Mutating a minibinder against phenylalanyl-tRNA synthetase subunit beta

The target is phenylalanyl-tRNA synthetase subunit beta from Bacteroidia.

Target sequence: MMDQEPNEVLNNLKGQITELISLYQKSKQEKESLIHEKLELMEKVEILKRERGELDHQYNTLKLAKTFAANSGDSQEAKVKINRIVREIDKCIALLNR

Starting minibinder: DDDDDDDDDDDDDDEFLSASDDEALLASFDRKLRRLRRISKRKAESGEANEKIEAILETLIEYLKDLKEILEELIAMEAANQ

Structure prediction before any mutation:
């Protein structure tokens, strides 16, 4: 039973409300900070995924060029084979552009 | 009179393959890539994007990019051997 002076009860209640407000504001600030960090990390992940894909592509291209050079008896013959492949691609493009 | 396309040996194009032909070949790739990207963008923006056609166009763009890069590496390797 609260038989203390009314002013002491009111002061205790004001203290509890002040503490609750402070905890709410701190929690709100922490939530905002975590949202910001999450967005930054998501952006970094997307950038790294893009960079990894580009490096994988560059590696495969270099590997294919070495294979073409190794399998062809001379560099000119490899260029002719590539040009033939390009002509087939041009035929496909012509069909798709109708 | 014996120039049938089914019987052509594409190895007979030595007459125009020279050092300047490498630049012309690379420039041809760039024109083809620019044209294909334009076609792909227009089909995607038209709202009637056939999913199969878009996939084929993207594949062809990647193929041309790969072939151009392979050609560039071959040119670099040739220069290193001379």
């Amino acid at each position: 039973m609260m038989d203390q002076e009314p002013n002491e009860v009111l002061n205790n209640l004001k203290g509890q409300i002040t503490e609750l407000i402070s905890l709410y504001q701190k929690s709100k600030q922490e939530k905002e900070s975590l949202i910001h960090e999450k967005l930054e990390l998501m952006e970094k992940v997307e950038i790294l995924k893009r960079e990894r894909g580009e490096l994988d592509h560059q590696y495969n291209t270099l590997k294919l060029a070495k294979t073409f050079a190794a399998n062809s008896g001379d560099s000119q013959e490899a260029k002719v084979k590539i040009n033939r492949i390009v002509r087939e691609i041009d035929k496909c493009i012509a069909l798709l552009n109708r | 009179d014996d120039d049938d396309d089914d019987d052509d040996d594409d190895d007979d194009d030595d007459e125009f393959l020279s050092a300047s032909d490498d630049e012309a070949l690379l420039a041809s790739f760039d024109r083809k890539l620019r044209r294909l990207r334009r076609i792909s963008k227009r089909k995607a923006e038209s709202g009637e994007a056939n999913e199969k056609i878009e996939a084929i166009l993207e594949t062809l763009i990647e193929y041309l990019k790969d072939l151009k890069e392979i050609l560039e590496e071959l040119i670099a390797m040739e220069a290193a051997n001379q």

All structures and binding effects here are computed predictions, not experimental measurements.

Q: Are the binder mutations leucine 67 to methionine and glutamate 69 to leucine worth keeping?

A: Not especially; predicted binding barely changes. Originally, Leu67 packs against target Ile82, Ile85 and Val86, and Glu69 against target His57. The mutant cannot be placed reliably, so its contacts are unknown. The starting design remains the template, the running best on which each mutant is built.

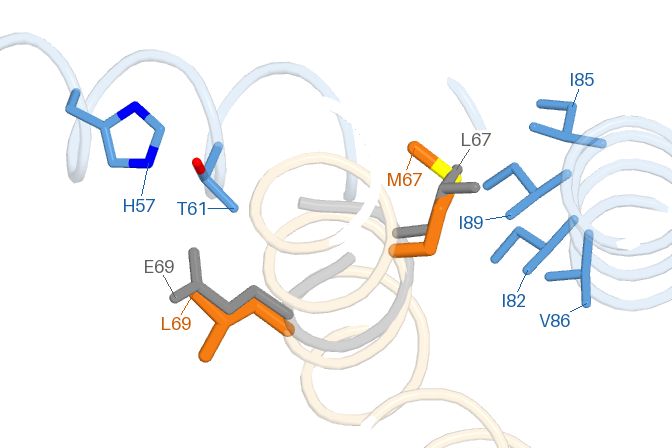
Leucine 67 to methionine and glutamate 69 to leucine, with old side chains gray, new ones orange, and target residues including His57, Ile82, Ile85 and Val86 blue. Each close-up shows one of several predicted models, with close polar atoms joined by dashes; a bond that most other predictions lack is treated as absent in the text.

Q: Is methionine 77 to tyrosine expected to enhance or reduce affinity?

A: It is expected to do neither. Met77 rests on target Ala65 and Lys66, whereas tyrosine, in a shifted pose, meets target Ala70 and hydrogen-bonds to its backbone. Gains and losses elsewhere may cancel out, and the template stands.

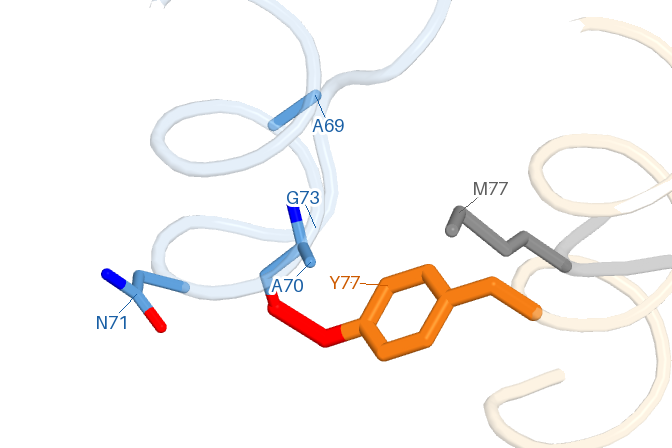
Methionine 77 to tyrosine, near target Ala69, Ala70 and Asn71.

Q: Aspartate 11 to serine, aspartate 14 to glutamate and phenylalanine 29 to lysine: tighter, looser or the same binding?

A: Looser, by prediction, so none is kept. The two loop aspartates have no steady partner, while Phe29 covers target Val86. A charge beside that valine is a plausible cost, but the mutant's pose is uncertain and the mutations are not separated.

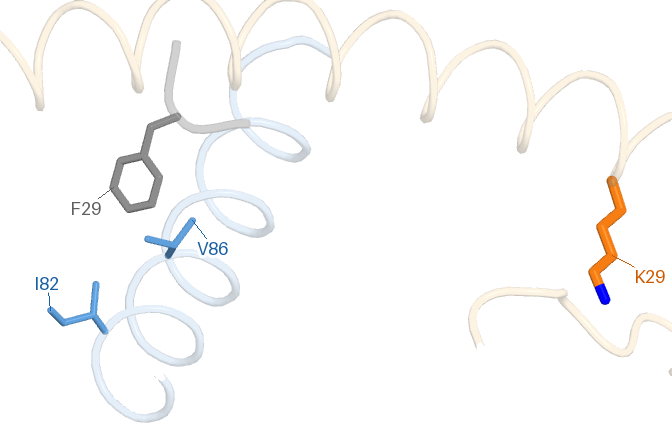
Phenylalanine 29 to lysine, overlaid on the template's pose beside target Ile82 and Val86.

Q: Which label fits aspartate 10 to alanine: beneficial, detrimental or neutral?

A: Neutral for computed binding. Neither residue at this binder loop position holds on to the target, which probably explains why removing the charge matters little. Asp10 stays.

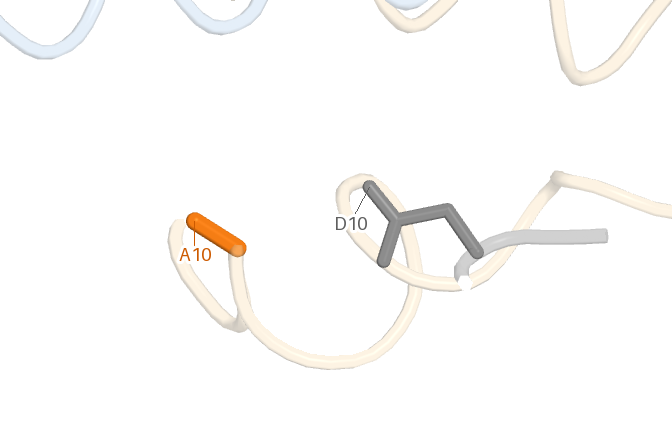
Aspartate 10 to alanine, with no target residue close enough to draw.

Q: Would dropping tyrosine 63 to leucine mean missing a better binder?

A: Yes, it is predicted to bind better and becomes the template. Both side chains lie against target Ile89, so the contacts alone do not explain the gain. The smaller, wholly nonpolar leucine may fit that hydrophobic surface more comfortably.

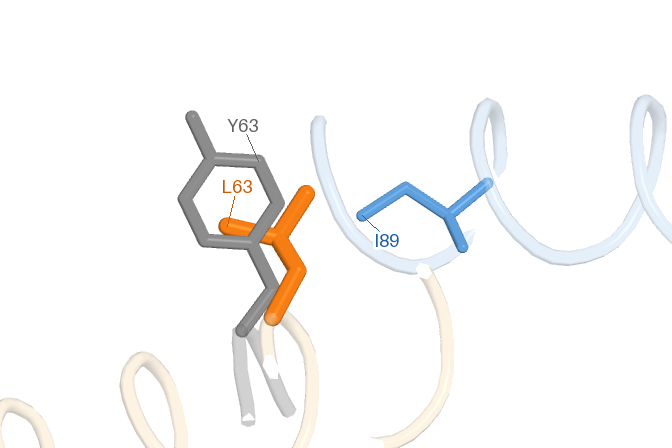
Tyrosine 63 to leucine, beside target Ile89.

Q: If lysine 32 to arginine is adopted, is it worth keeping?

A: Yes, modelled binding improves, and it joins the template. Like lysine, Arg32 lies along target Val86 and Asp90 and forms a salt bridge with the aspartate. Binder Arg35 also gains contact with target Ile93. Arginine's broad, flat charged group may pair better with the carboxylate.

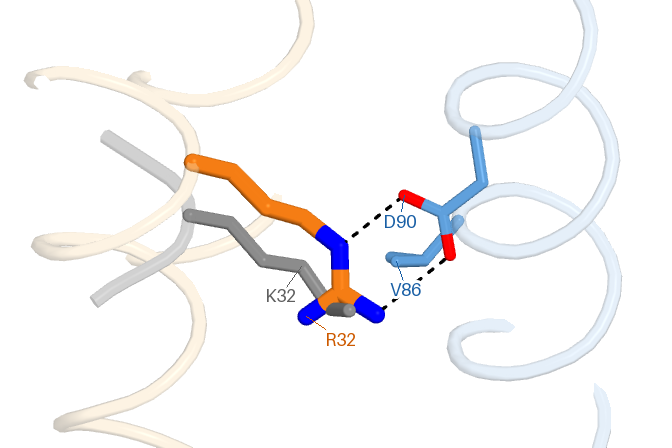
Lysine 32 to arginine, with target Val86 and Asp90.

Q: Should we expect alanine 19 to serine to raise or lower affinity?

A: Neither, according to the prediction. Ala19 has no steady contact, and serine only grazes target Gln76 and Lys79, apparently too lightly for its hydroxyl to help. The template is unchanged.

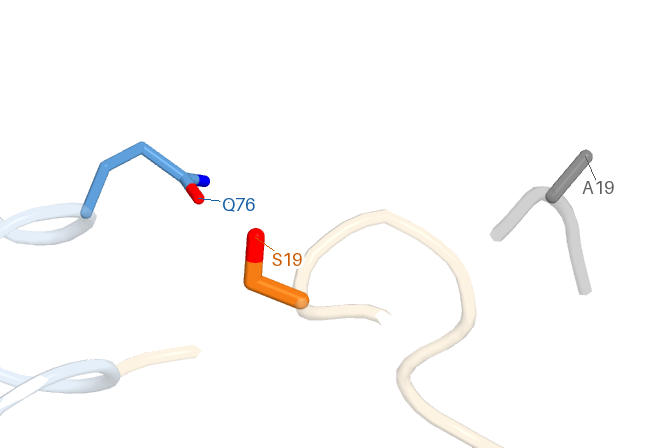
Alanine 19 to serine, near target Gln76.

Q: What is the verdict on phenylalanine 16 to leucine: tighter, looser or the same?

A: The same, as modelled. Phe16, in a binder loop, just brushes target Asn83, and leucine has no lasting contact. That touch seems to be worth little, and the template stays as it is.

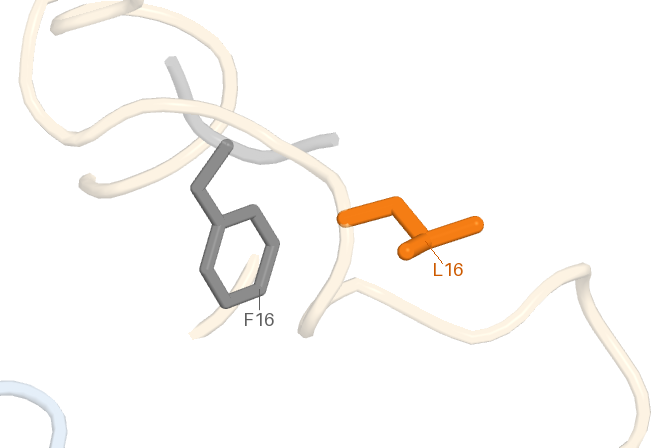
Phenylalanine 16 to leucine, with no target residue within drawing range.

Q: Is aspartate 13 to glutamate beneficial, detrimental or neutral?

A: Predicted to be neutral, so it is not carried forward. The mutation lengthens a loop side chain while preserving its charge, and neither version steadily engages the target.

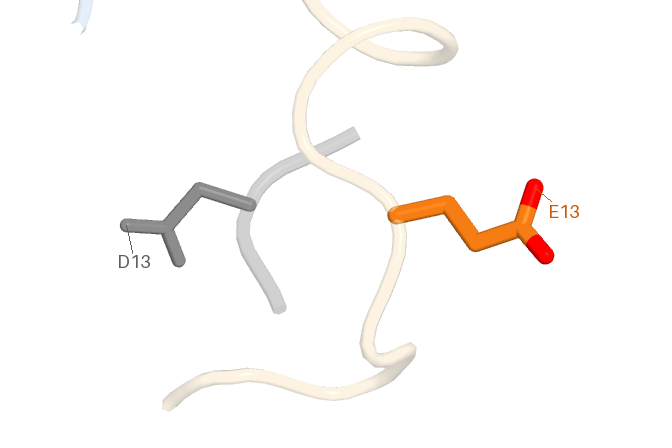
Aspartate 13 to glutamate, with no target residue near enough to show.

Q: Take leucine 25 to tyrosine, lysine 52 to glutamate and leucine 57 to isoleucine. Does the panel lose anything without this mutant?

A: Yes, it binds better in the prediction, and all three mutations enter the template. Binder Leu25 and Lys52 have no steady partners, but Tyr25 hydrogen-bonds to target Asn83, and Glu52 touches target Val45 and forms a salt bridge with target Lys49. Ile57 keeps leucine's contact with target Leu96.

The pose shifts, bringing binder Ile53, Ile56 and Thr59 against target Val45, Leu48 and Arg52, respectively, while some contacts go, including binder Glu69's hydrogen bond to target His57. The new polar pairings plausibly help, though no single mutation can take the credit.

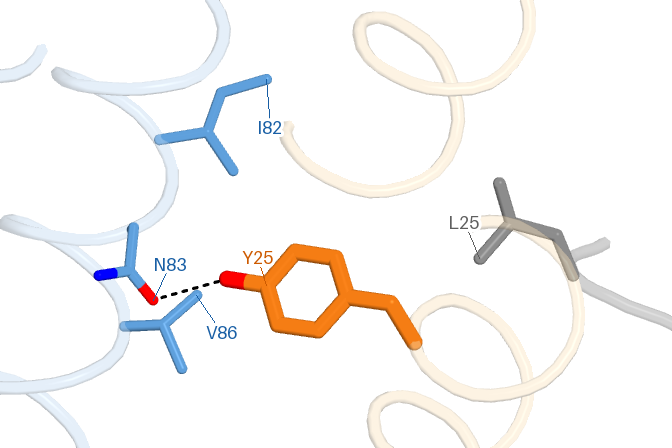
Leucine 25 to tyrosine, with target Ile82, Asn83 and Val86.

Q: Do arginine 32 to asparagine and leucine 74 to arginine earn a place in the binder?

A: No, predicted binding declines sharply. In the template, Arg32 pairs with target Asp90 and leans on Val86 and Ile93, while binder Leu74 sits against target Ser75 and Ala78. The mutant has no dependable pose. Asparagine cannot form the salt bridge, and arginine may suit leucine's spot poorly; either could be responsible.

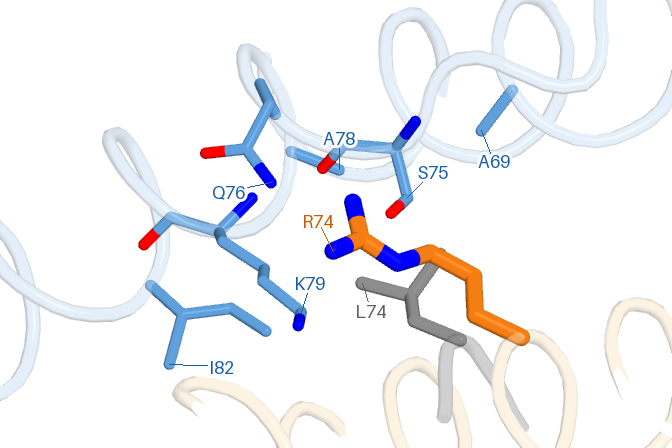
Leucine 74 to arginine, overlaid on the template's pose near target Ser75, Ala78 and Lys79.

Q: Are aspartate 22 to phenylalanine, leucine 36 to alanine and asparagine 81 to arginine expected to enhance or reduce affinity?

A: They are expected to reduce it greatly and are discarded. Asp22 forms a salt bridge with target Lys79, Leu36 covers target Ile93, and Asn81 skims target Gly73. Losing both a charge pair and hydrophobic bulk could explain the drop, but the mutant's placement is too uncertain to tell.

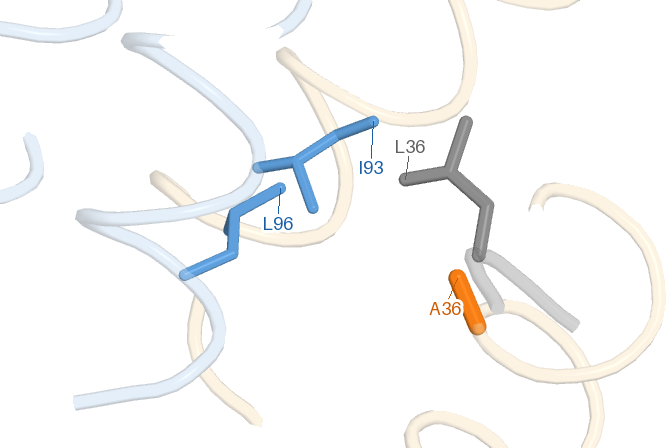
Leucine 36 to alanine, overlaid on the template's pose beside target Ile93 and Leu96.

Q: Does leucine 71 to tryptophan make binding tighter, looser or the same?

A: About the same, by prediction. Both residues contact target Lys79 and Ile82. Nearby packing increases, including binder Leu74 against target Lys79, so the large ring seems to be accommodated without offering an advantage. Leu71 stays.

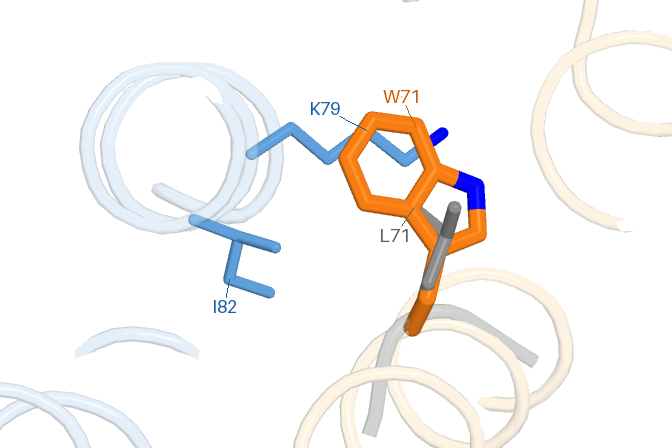
Leucine 71 to tryptophan, with target Lys79 and Ile82.

Q: How should we label lysine 43 to glutamine, aspartate 66 to proline and glutamate 78 to tryptophan: beneficial, detrimental or neutral?

A: Strongly detrimental to modelled binding, so the template stands. Gln43 loses lysine's hydrogen bond to the backbone of target Leu96, and Pro66 loses aspartate's contact with target Tyr59. Glu78 hydrogen-bonds to target Ser75 and pairs with target Lys79, whereas tryptophan merely brushes target Ser75 and Gln76.

The pose also shifts, separating binder Glu52 from target Lys49. Proline may distort the binder's second helix, but its effect cannot be separated from the other losses.

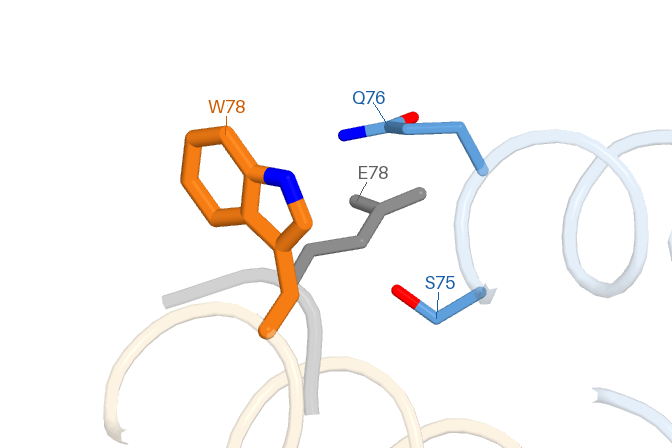
Glutamate 78 to tryptophan, near target Ser75 and Gln76.

Q: If we skip phenylalanine 29 to leucine and threonine 59 to serine, do we miss anything?

A: Yes, predicted binding improves, and both go into the template. Leu29 preserves phenylalanine's contact with target Val86. Ser59 lies against target Arg52 as threonine does, and adds a hydrogen bond to it. Elsewhere, binder Tyr25 gains packing on target Asn83, and binder Leu60 leaves target Ile89. The new bond, a better fit at the valine, or both may account for the gain.

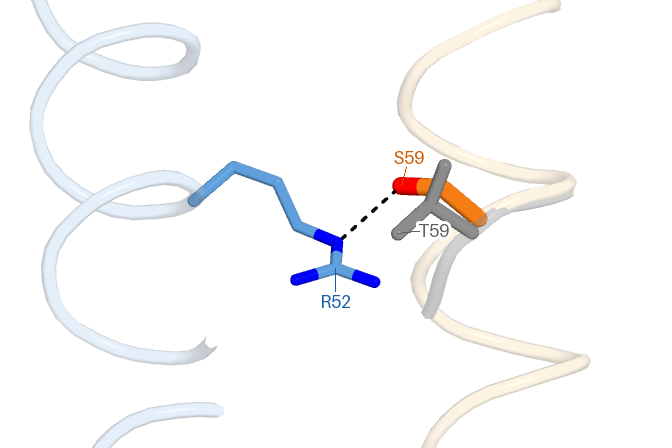
Threonine 59 to serine, beside target Arg52.

Q: Are leucine 36 to tryptophan, glutamate 73 to glutamine and asparagine 81 to serine worth adopting?

A: No, computed binding falls steeply. Leu36 touches target Ile93; tryptophan also reaches target Val86, Ile89 and Asp90, hydrogen-bonding to the last. But the binder takes a different pose, Gln73 lacks glutamate's salt bridge with target Lys66, and Ser81 loses a faint touch on target Gly73. The ring may make its contacts at the expense of the wider fit, though the lost charge pair could also matter.

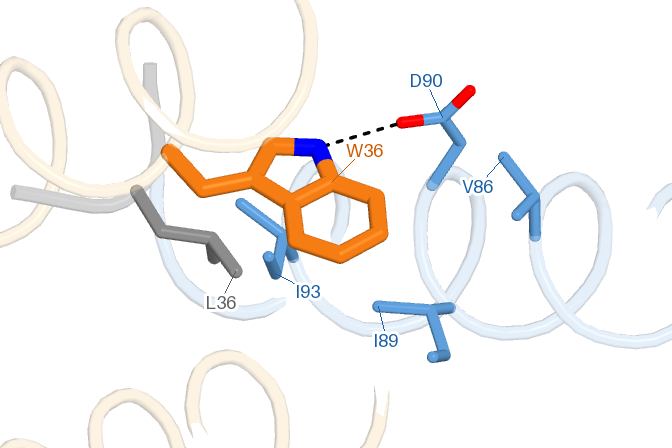
Leucine 36 to tryptophan, with target Val86, Ile89, Asp90 and Ile93.

Q: Is affinity expected to rise or fall with leucine 67 to threonine and methionine 77 to valine?

A: It is expected to hold about level, and neither mutation is kept. Thr67 trades leucine's contacts with target Tyr59 and Ile85 for Ile82, and Val77 loses methionine's contact with target Ala70. As with the earlier Met67 and Tyr77 mutants, these binder positions appear tolerant.

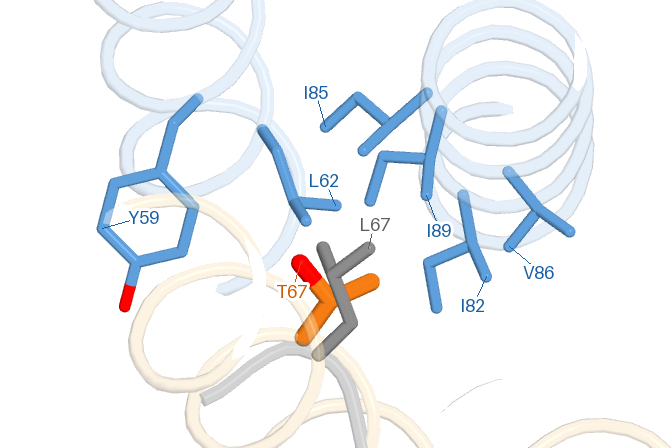
Leucine 67 to threonine, with target residues including Tyr59, Ile82 and Ile85.

The best design overall carries Tyr25, Leu29, Arg32, Glu52, Ile57, Ser59 and Leu63. It is predicted to bind far better than the starting design, and its interface is modelled with confidence.

Final sequence: DDDDDDDDDDDDDDEFLSASDDEAYLASLDRRLRRLRRISKRKAESGEANEEIEAIIESLIELLKDLKEILEELIAMEAANQ

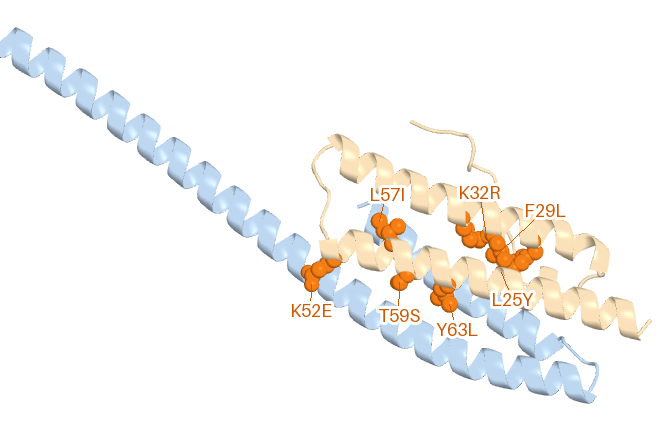
The final complex, with the target pale blue, the binder pale orange and side chains that differ from the start as orange spheres.

For this target, the predictions favor two binder helices with a largely aliphatic contact face. Binder Leu29 meets target Val86, Leu36 meets target Ile93, Ile53 and Ile57 meet target Leu96, and Leu63 and Leu64 meet target Ile89. Leucine beats tyrosine at binder position 63 on its own, while larger rings at 71 and 77 bring no clear benefit.

Around that core, they favor complementary charges: Arg32, in preference to lysine, for target Asp90; Glu52 for target Lys49; Glu73 for target Lys66; and Asp22 and Glu78 for target Lys79. Binder Tyr25, Ser59 and Lys43 add hydrogen bonds to target Asn83, Arg52 and the Leu96 backbone, respectively. Apart from Arg32, support for these polar residues comes from combined mutations.

The predictions argue against removing those charge pairs, putting lysine at binder position 29, making position 36 much smaller or larger, or placing proline in the second helix, although each warning comes from a mutant with several changes.